# Fitting a minibinder to a helical face of a DUF2383 protein

A phenylalanine, the only aromatic residue in the site, sits near the end of a largely nonpolar stretch of helix in the target, a DUF2383 domain-containing protein from Alphaproteobacteria. Alanines, isoleucines and a leucine lead up to it, and acidic and amide side chains lie along the borders.

Target sequence: MADTRTLQGLTQATYDTLAAYRSAHEAAHTGALEQTLERRISERTRTVNLLNDALEKRGGTRIDDASATAQAEGLIHAITDAFQDGDEAAAHRIENAETELCERYDKALADQTLDTSTRTTIERAAREVREGESFSHVLERQYG

The binder was a 65-residue miniprotein with three helices.

Starting sequence: MTEEERERLRRRLEVIIDVVDPERPKNHPAWLEAGEKFLEGVRQGDPKALALKEKAERIYEKVTA

A model of the two together, with the target as the first chain:
Amino acid sequence: MADTRTLQGLTQATYDTLAAYRSAHEAAHTGALEQTLERRISERTRTVNLLNDALEKRGGTRIDDASATAQAEGLIHAITDAFQDGDEAAAHRIENAETELCERYDKALADQTLDTSTRTTIERAAREVREGESFSHVLERQYG
Amino acid sequence: MTEEERERLRRRLEVIIDVVDPERPKNHPAWLEAGEKFLEGVRQGDPKALALKEKAERIYEKVTA
Repeated sequence: MADTRTLQGLTQATYDTLAAYRSAHEAAHTGALEQTLERRISERTRTVNLLNDALEKRGGTRIDDASATAQAEGLIHAITDAFQDGDEAAAHRIENAETELCERYDKALADQTLDTSTRTTIERAAREVREGESFSHVLERQYG
Repeated sequence: MTEEERERLRRRLEVIIDVVDPERPKNHPAWLEAGEKFLEGVRQGDPKALALKEKAERIYEKVTA
């Protein structure tokens, strides 16, 4: 039960980063950034599916939408990026979102009470999340 | 789009901001400028602006339901 709440919270937070990626993708000014974001969205979507599969097996409800806050922020950022800010601002926001997500994964994995199955699932998801965070610094330097 | 439709969309964006992030500065000059360009893009039929308008309407329905 507590493990299901942890998994649900991480799944929602992970799903919410798709809102940041999709916002940047919708506003992207260059084809190279657009293509990169498509790949990142695909990779993160697979991670969300991994988390959702585990959540559902534990009797939880699949997370299939971003939180209302993430959706609103994504809309505002997409408008700002498309009509005032450029790809630089989008890259900075993605970097911040990825760093915050990594911190949430580290905090969750510090919980010694997680059962083995839940811990293993979160660790698998964390591999992509950590790689994504590392890549977000490269993205920020390239477009930022 | 008519001026009435333009103002309705602007008010909906402000409601979205107020409901989900009320501390966000709505009067920041960069946001005001981007918002005006967005609304003009919708009026002119810009595909990105139209797609964002549709998203805004869906989010508005979610936050006001």

Nothing here was measured in the laboratory: all structures and effects on binding are a model's predictions.

At the start, the binder's first helix lay against the target's Ala72, Leu75, Ile76 and Ile79. Its second helix reached that phenylalanine, Phe83, and its third ran past target Leu75 toward Asp65. Each design made one or two replacements in the template, meaning the best binder so far.

## The two ends of the site

The first design was Lys62Thr. On the binder's third helix, Lys62 had formed a salt bridge with target Asp65 and a hydrogen bond with target Gln71. Computed binding stayed about level, and the template was kept. Thr62 made no lasting contact, so the lysine's polar bonds seemed to be worth little, as often happens where water competes for the same groups.

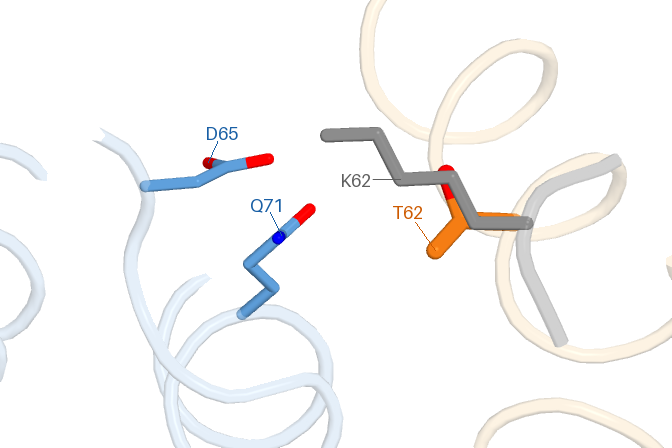
Lys62Thr beside target Asp65 and Gln71, with the old side chain gray, the new one orange and target residues blue. These views use one predicted model apiece and draw its polar contacts as dashes; the text goes by what most predictions agree on, which may be fewer bonds.

Lys37Leu changed a second-helix lysine that had rested against target Phe83. The replacement was expected neither to help nor to hurt, and was not adopted. Leu37 also touched the ring, but binder Phe38 lost contact with it, and binder Glu33 lost its hydrogen bond to target Gln84. Those losses may have offset any benefit from a greasier side chain.

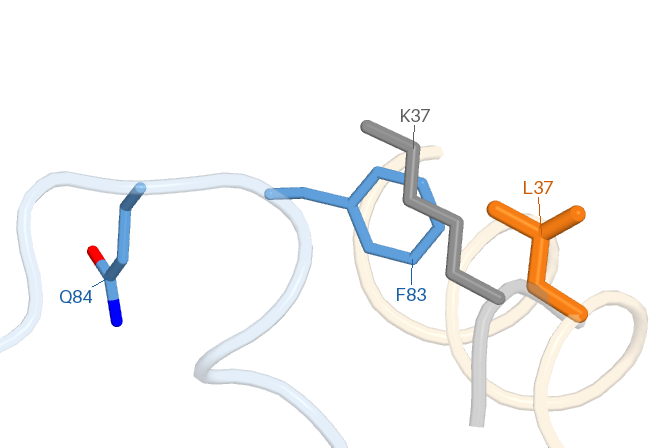
Lys37Leu with target Phe83 and Gln84.

In Ile16Tyr + Ala34Trp, the old isoleucine had touched target Ala72 and Leu75, and the alanine had faced target Phe83 and Gln84. This design was far less likely to bind, by the model, and was dropped. No reliable bound arrangement emerged. Either large ring could have crowded a closely fitting spot, but the pair did not reveal which.

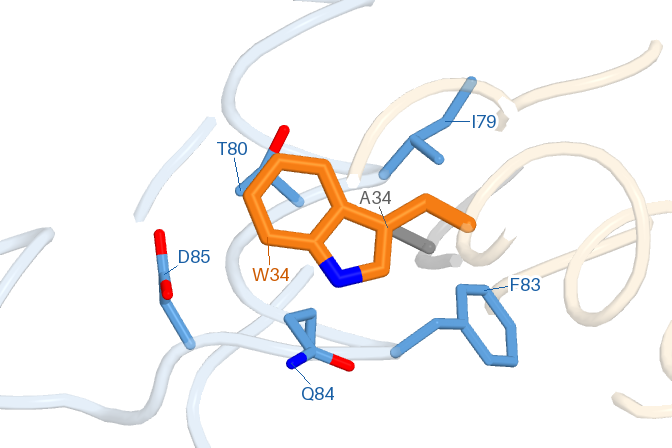
Ala34Trp laid onto the template's pose, near target Ile79, Thr80, Phe83 and Gln84.

Glu33His + Lys62Ser altered both ends of the interface, where Glu33 had hydrogen-bonded to target Gln84 and Lys62 had engaged target Asp65 and Gln71. Computed binding went down, so the template stood. His33 stayed against Gln84 without the hydrogen bond, while Ser62 only grazed target Ala68. Since losing Lys62 had been tolerated earlier, the histidine was the likelier cause, although serine need not behave like threonine.

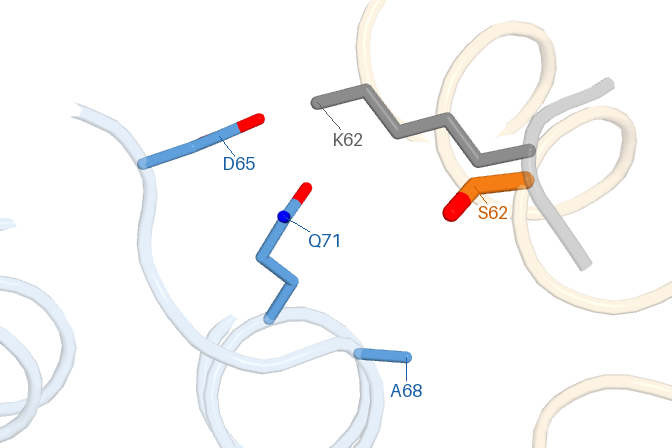
Lys62Ser among target Asp65, Ala68 and Gln71.

Arg24Asn + Glu33Ser replaced a loop arginine that had brushed target Ile76, along with the glutamate bonded to target Gln84. The pair was computed to be roughly neutral and was not retained. Asn24 had no consistent partner, but Ser33 preserved a hydrogen bond to Gln84. That bond may have mattered more than the charge at position 33.

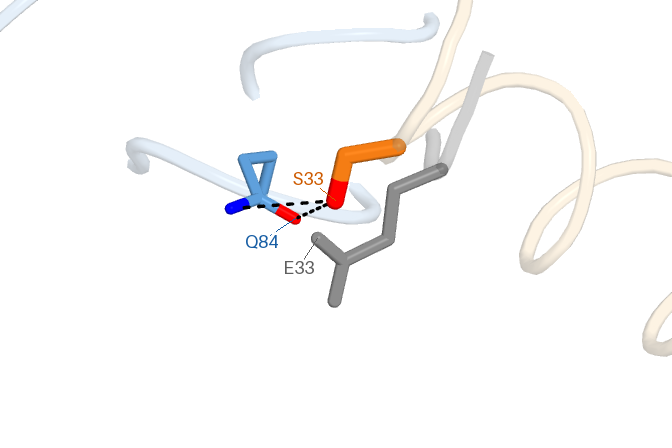
Glu33Ser next to target Gln84.

## Around the target's Leu75, Ile79 and Glu26

Lys55Glu reversed the charge of a third-helix residue that had formed a salt bridge with target Glu26 and leaned on target Leu75. Predicted stability hardly moved, and Lys55 stayed in the template. Glu55 lost the bridge but still touched Leu75. Meanwhile binder Lys48 reached target Ala82, and binder Arg58 hydrogen-bonded to target Gln71, perhaps making up the difference.

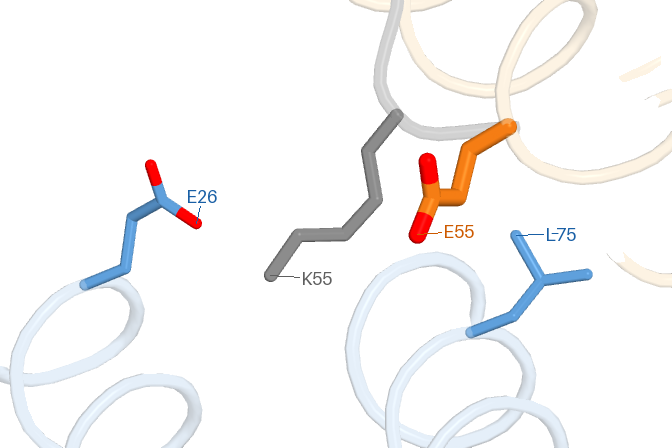
Lys55Glu with target Glu26 and Leu75.

Both replacements in Glu33Asp + Phe38Ile fell on the second helix. Glu33 had bonded to target Gln84, and Phe38 had lain against target Ile79 and Phe83. The combination was predicted to destabilize the complex severely and was discarded. The model could not place the binder with confidence. A shorter, branched isoleucine might not have filled the ring's space, though aspartate's reduced reach could also have contributed.

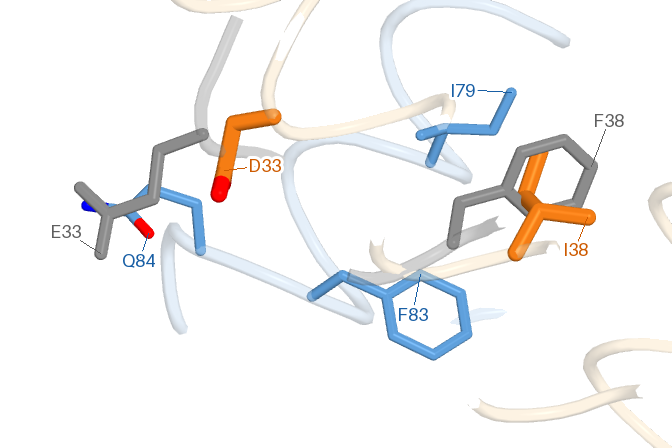
Glu33Asp + Phe38Ile superimposed on the template's pose, with target Ile79, Phe83 and Gln84.

Ile16Val + Phe38Ile combined that same replacement of the ring with a trim to the first-helix isoleucine touching target Ala72 and Leu75. Computed binding fell steeply, leaving the template unchanged. Again there was no trustworthy docking to inspect. The shared Phe38Ile became the natural suspect, although it had not been tried alone.

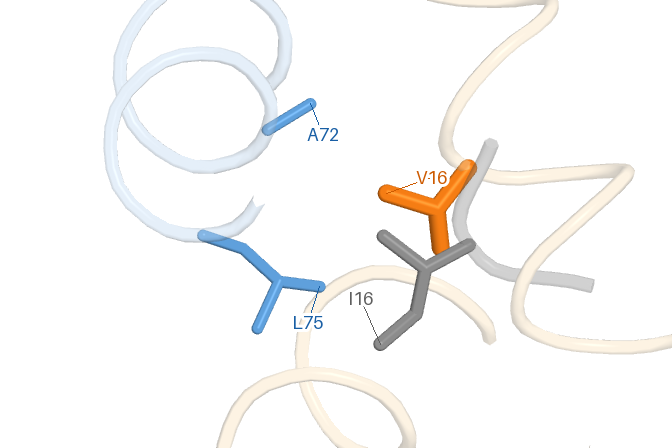
Ile16Val facing target Ala72 and Leu75.

Leu52Trp enlarged a third-helix residue that had contacted target Ile79. It was predicted to stabilize the complex, and this design became the template. Trp52 spread across target Leu75, Ala78, Ile79, Ala82 and Phe83 and hydrogen-bonded to target Glu26. Tryptophan offers a broad nonpolar face and a ring NH donor, which probably suited a greasy patch bordered by an acid. That apparently outweighed the contacts lost between binder Phe38 and target Phe83, and from binder Lys55 and Ala56 to target Leu75.

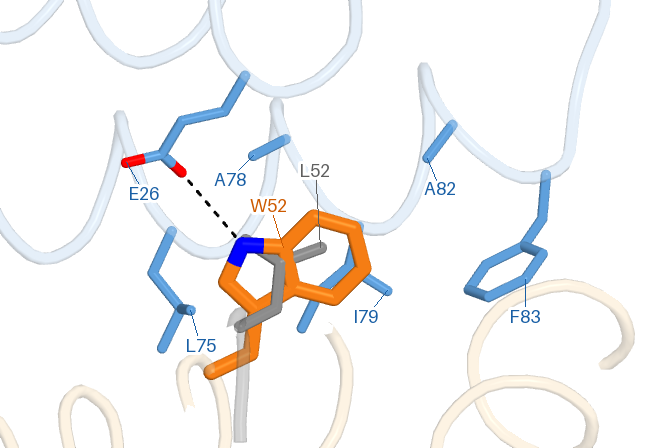
Leu52Trp amid target Glu26, Leu75, Ala78, Ile79, Ala82 and Phe83.

Farther along that helix came Lys55Trp + Ile59Val. Lys55 had retained its salt bridge to target Glu26, and Ile59 had touched target Gln71, Ala72 and Leu75. Computed binding went up, and both replacements joined the template. Trp55 covered target Glu26, Gly74, Leu75 and Ala78, while Val59 kept the isoleucine's partners. Binder Trp52 traded target Leu75 for closer contact with Glu26 and Ala27, binder Ile16 regained Leu75, and binder Lys62 lost its hydrogen bond to Gln71. The target's small glycine and alanine plausibly left room for a flat ring, but the valine's share could not be separated.

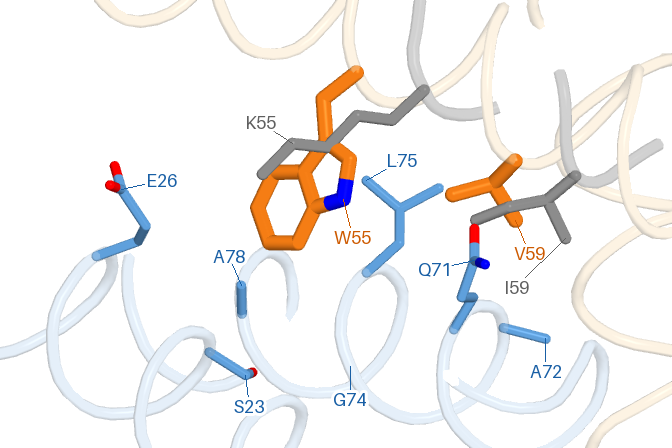
Lys55Trp + Ile59Val along target Glu26, Gln71, Ala72, Gly74, Leu75 and Ala78.

Leu13Ile + Phe38His changed a first-helix leucine that had only skimmed target Leu75, Ile76 and Ile79, and the phenylalanine beside target Ile79 and Phe83. The pair was computed to be strongly unfavorable and was set aside. The binder's position became uncertain. Histidine keeps a ring but is smaller and more polar, so it may have suited these nonpolar surroundings poorly. Different branching at position 13 might also have disturbed the binder's core.

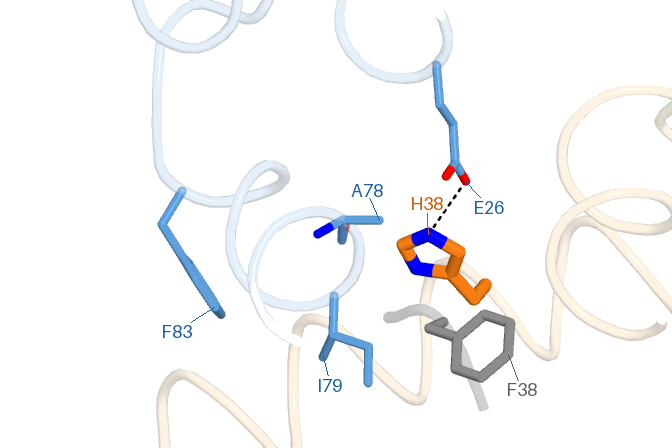
Phe38His with target Glu26, Ala78, Ile79 and Phe83.

## Along the target helix from Ala68 to Phe83

Lys62Tyr + Val63Ile lay near the binder's C-terminus. Both old residues had touched target Ala68, and Lys62 had also met target Gln71 and paired with Asp65. By the model, this design was about as likely to bind as the template, which was retained. Tyr62 kept the lysine's neighbors without the salt bridge, and Ile63 stayed on Ala68. Binder Val59 lost target Ala72 and Leu75, so the extra bulk may simply have redistributed contact.

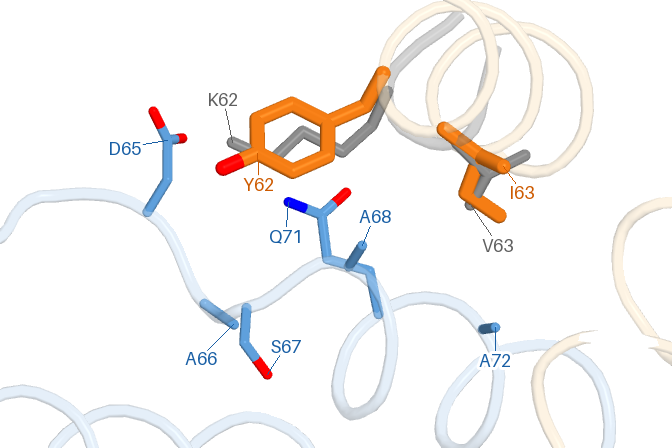
Lys62Tyr + Val63Ile near target Asp65, Ala68, Gln71 and Ala72.

In Ile17Phe + Ala49Met, the first-helix isoleucine had rested on target Ile76, while the third-helix alanine had lacked a regular target partner. Together the replacements were expected to help, and both entered the template. Phe17 remained against Ile76, and Met49 reached target Phe83. Methionine's long, flexible, sulfur-bearing chain often fits well against aromatic rings, which offered one explanation. The broader surface of Phe17 offered another, and no design distinguished them.

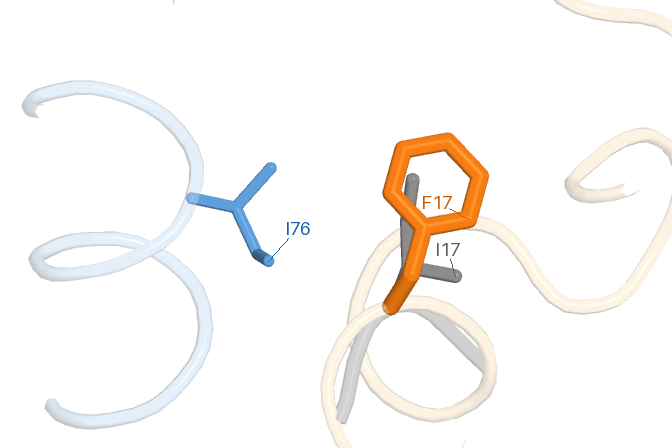
Ile17Phe beside target Ile76.

Leu50Phe + Trp52Leu involved a leucine with no persistent target contact and the tryptophan that had bonded to target Glu26 and covered Ala78, Ile79 and Ala82. Computed binding dropped sharply, and neither replacement was kept. Phe50 did not engage the target, and Leu52 touched only Glu26. Losing the tryptophan's surface and hydrogen bond was the likely cause, in agreement with the earlier single replacement at position 52.

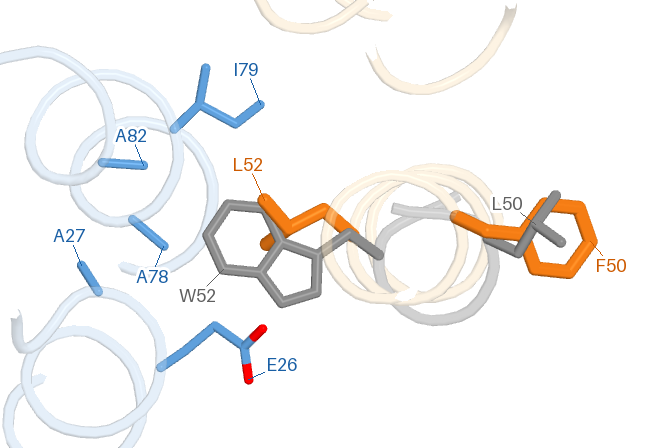
Leu50Phe + Trp52Leu with target Glu26, Ala27, Ala78, Ile79 and Ala82.

Gly35Leu + Val63Trp enlarged a second-helix glycine in glancing contact with target Ile79 and the valine on target Ala68. The design was much less likely to bind, by the model, and went no further. With no dependable structure of the complex, contacts could not explain the result. There may have been no room for leucine at position 35, or for tryptophan at position 63.

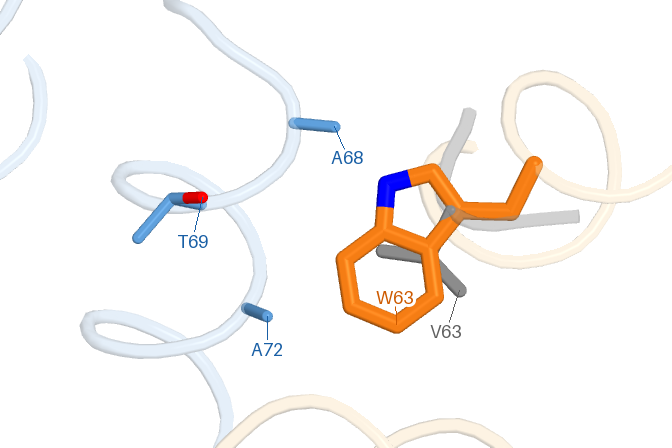
Val63Trp near target Ala68, Thr69 and Ala72.

Phe38His + Arg58Gly replaced the ring against target Ile79 and a third-helix arginine that had no settled target partner. This was expected to hurt greatly, so the template remained. The model found no convincing way to seat the binder. Glycine could have loosened the helix, but every design lacking Phe38 had fared similarly, suggesting that this ring supported the interface or the fold behind it.

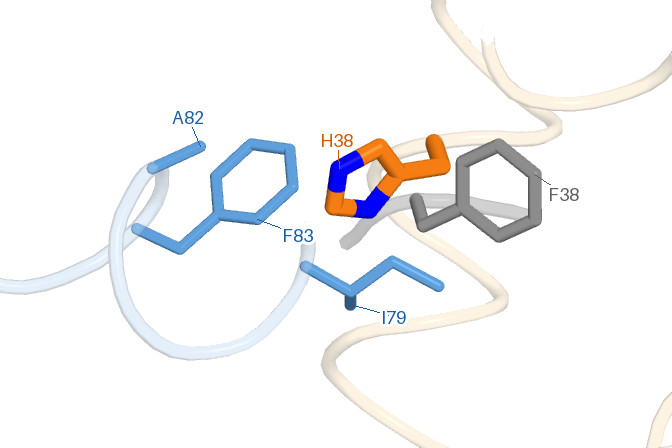
Phe38His overlaid on the template's pose, with target Ile79, Ala82 and Phe83.

Trp52Tyr + Trp55Glu exchanged the tryptophans that together had covered target Glu26, Gly74, Leu75, Ala78, Ile79 and Ala82. The pair was computed to be highly unfavorable and was rejected. Tyr52 touched target Leu75, Ala78 and Ile79 but made no hydrogen bond to Glu26. Glu55 touched Leu75 and put its negative charge near that same target acid. Binder Ala56 lost Leu75, and binder Lys62 left target Ala68 while regaining its bond to Gln71. Because glutamate at position 55 had earlier been tolerated in place of lysine, lost tryptophan contacts probably mattered alongside any repulsion.

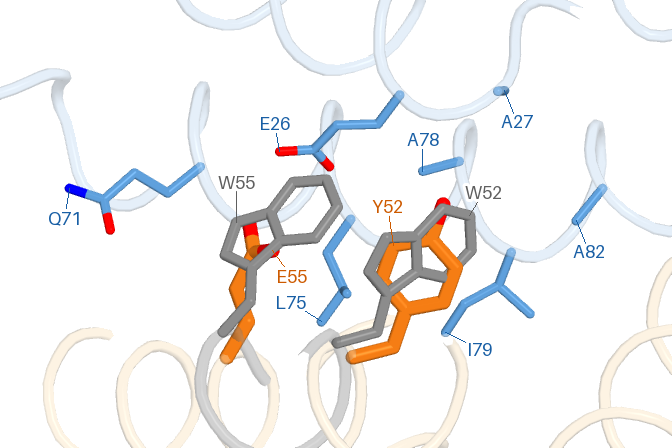
Trp52Tyr + Trp55Glu among target Glu26, Leu75, Ala78, Ile79 and Ala82.

## The whole interface

The best design carried Ile17Phe + Ala49Met + Leu52Trp + Lys55Trp + Ile59Val. By the model, it was far more likely to bind than the starting design, and its interface was predicted with confidence.

Final sequence: MTEEERERLRRRLEVIFDVVDPERPKNHPAWLEAGEKFLEGVRQGDPKMLAWKEWAERVYEKVTA

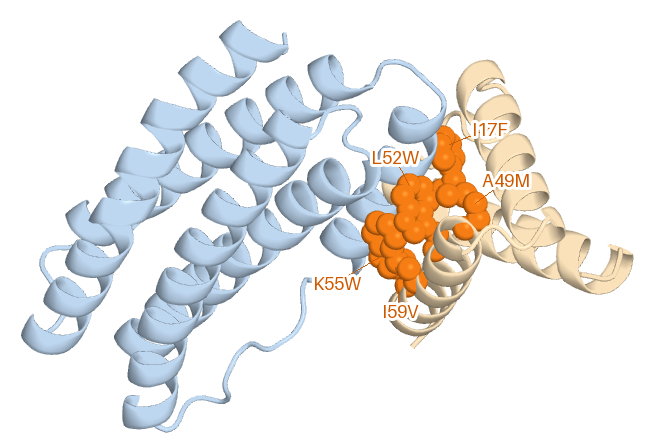
The final complex, with the target pale blue, the binder pale orange and side chains that differ from the start as orange spheres.

The predictions favored broad nonpolar coverage of the target helix. The clearest preference was for tryptophan at binder position 52, covering target Ala78, Ile79 and Ala82 while hydrogen-bonding to Glu26. Tryptophan at 55, over target Gly74 and Leu75, was favored together with valine at 59. So was methionine at 49, against target Phe83, together with phenylalanine at 17, against target Ile76. Binder Ile16, Val20, Trp31 and Phe38 supplied much of the remaining nonpolar surface, and Phe38 appeared especially worth keeping, although it was only ever replaced in pairs.

At the borders, the predictions tolerated losing the salt bridges from binder positions 55 and 62. They hinted at a preference for a hydrogen bond from position 33 to target Gln84, though that contact was absent from the final interface. They disfavored designs that replaced Trp52, put isoleucine or histidine at 38, or traded Trp55 for an acid beside target Glu26. On the evidence of paired replacements, they also argued against large side chains in place of binder Ala34 and Gly35, where the second helix ran close to the target.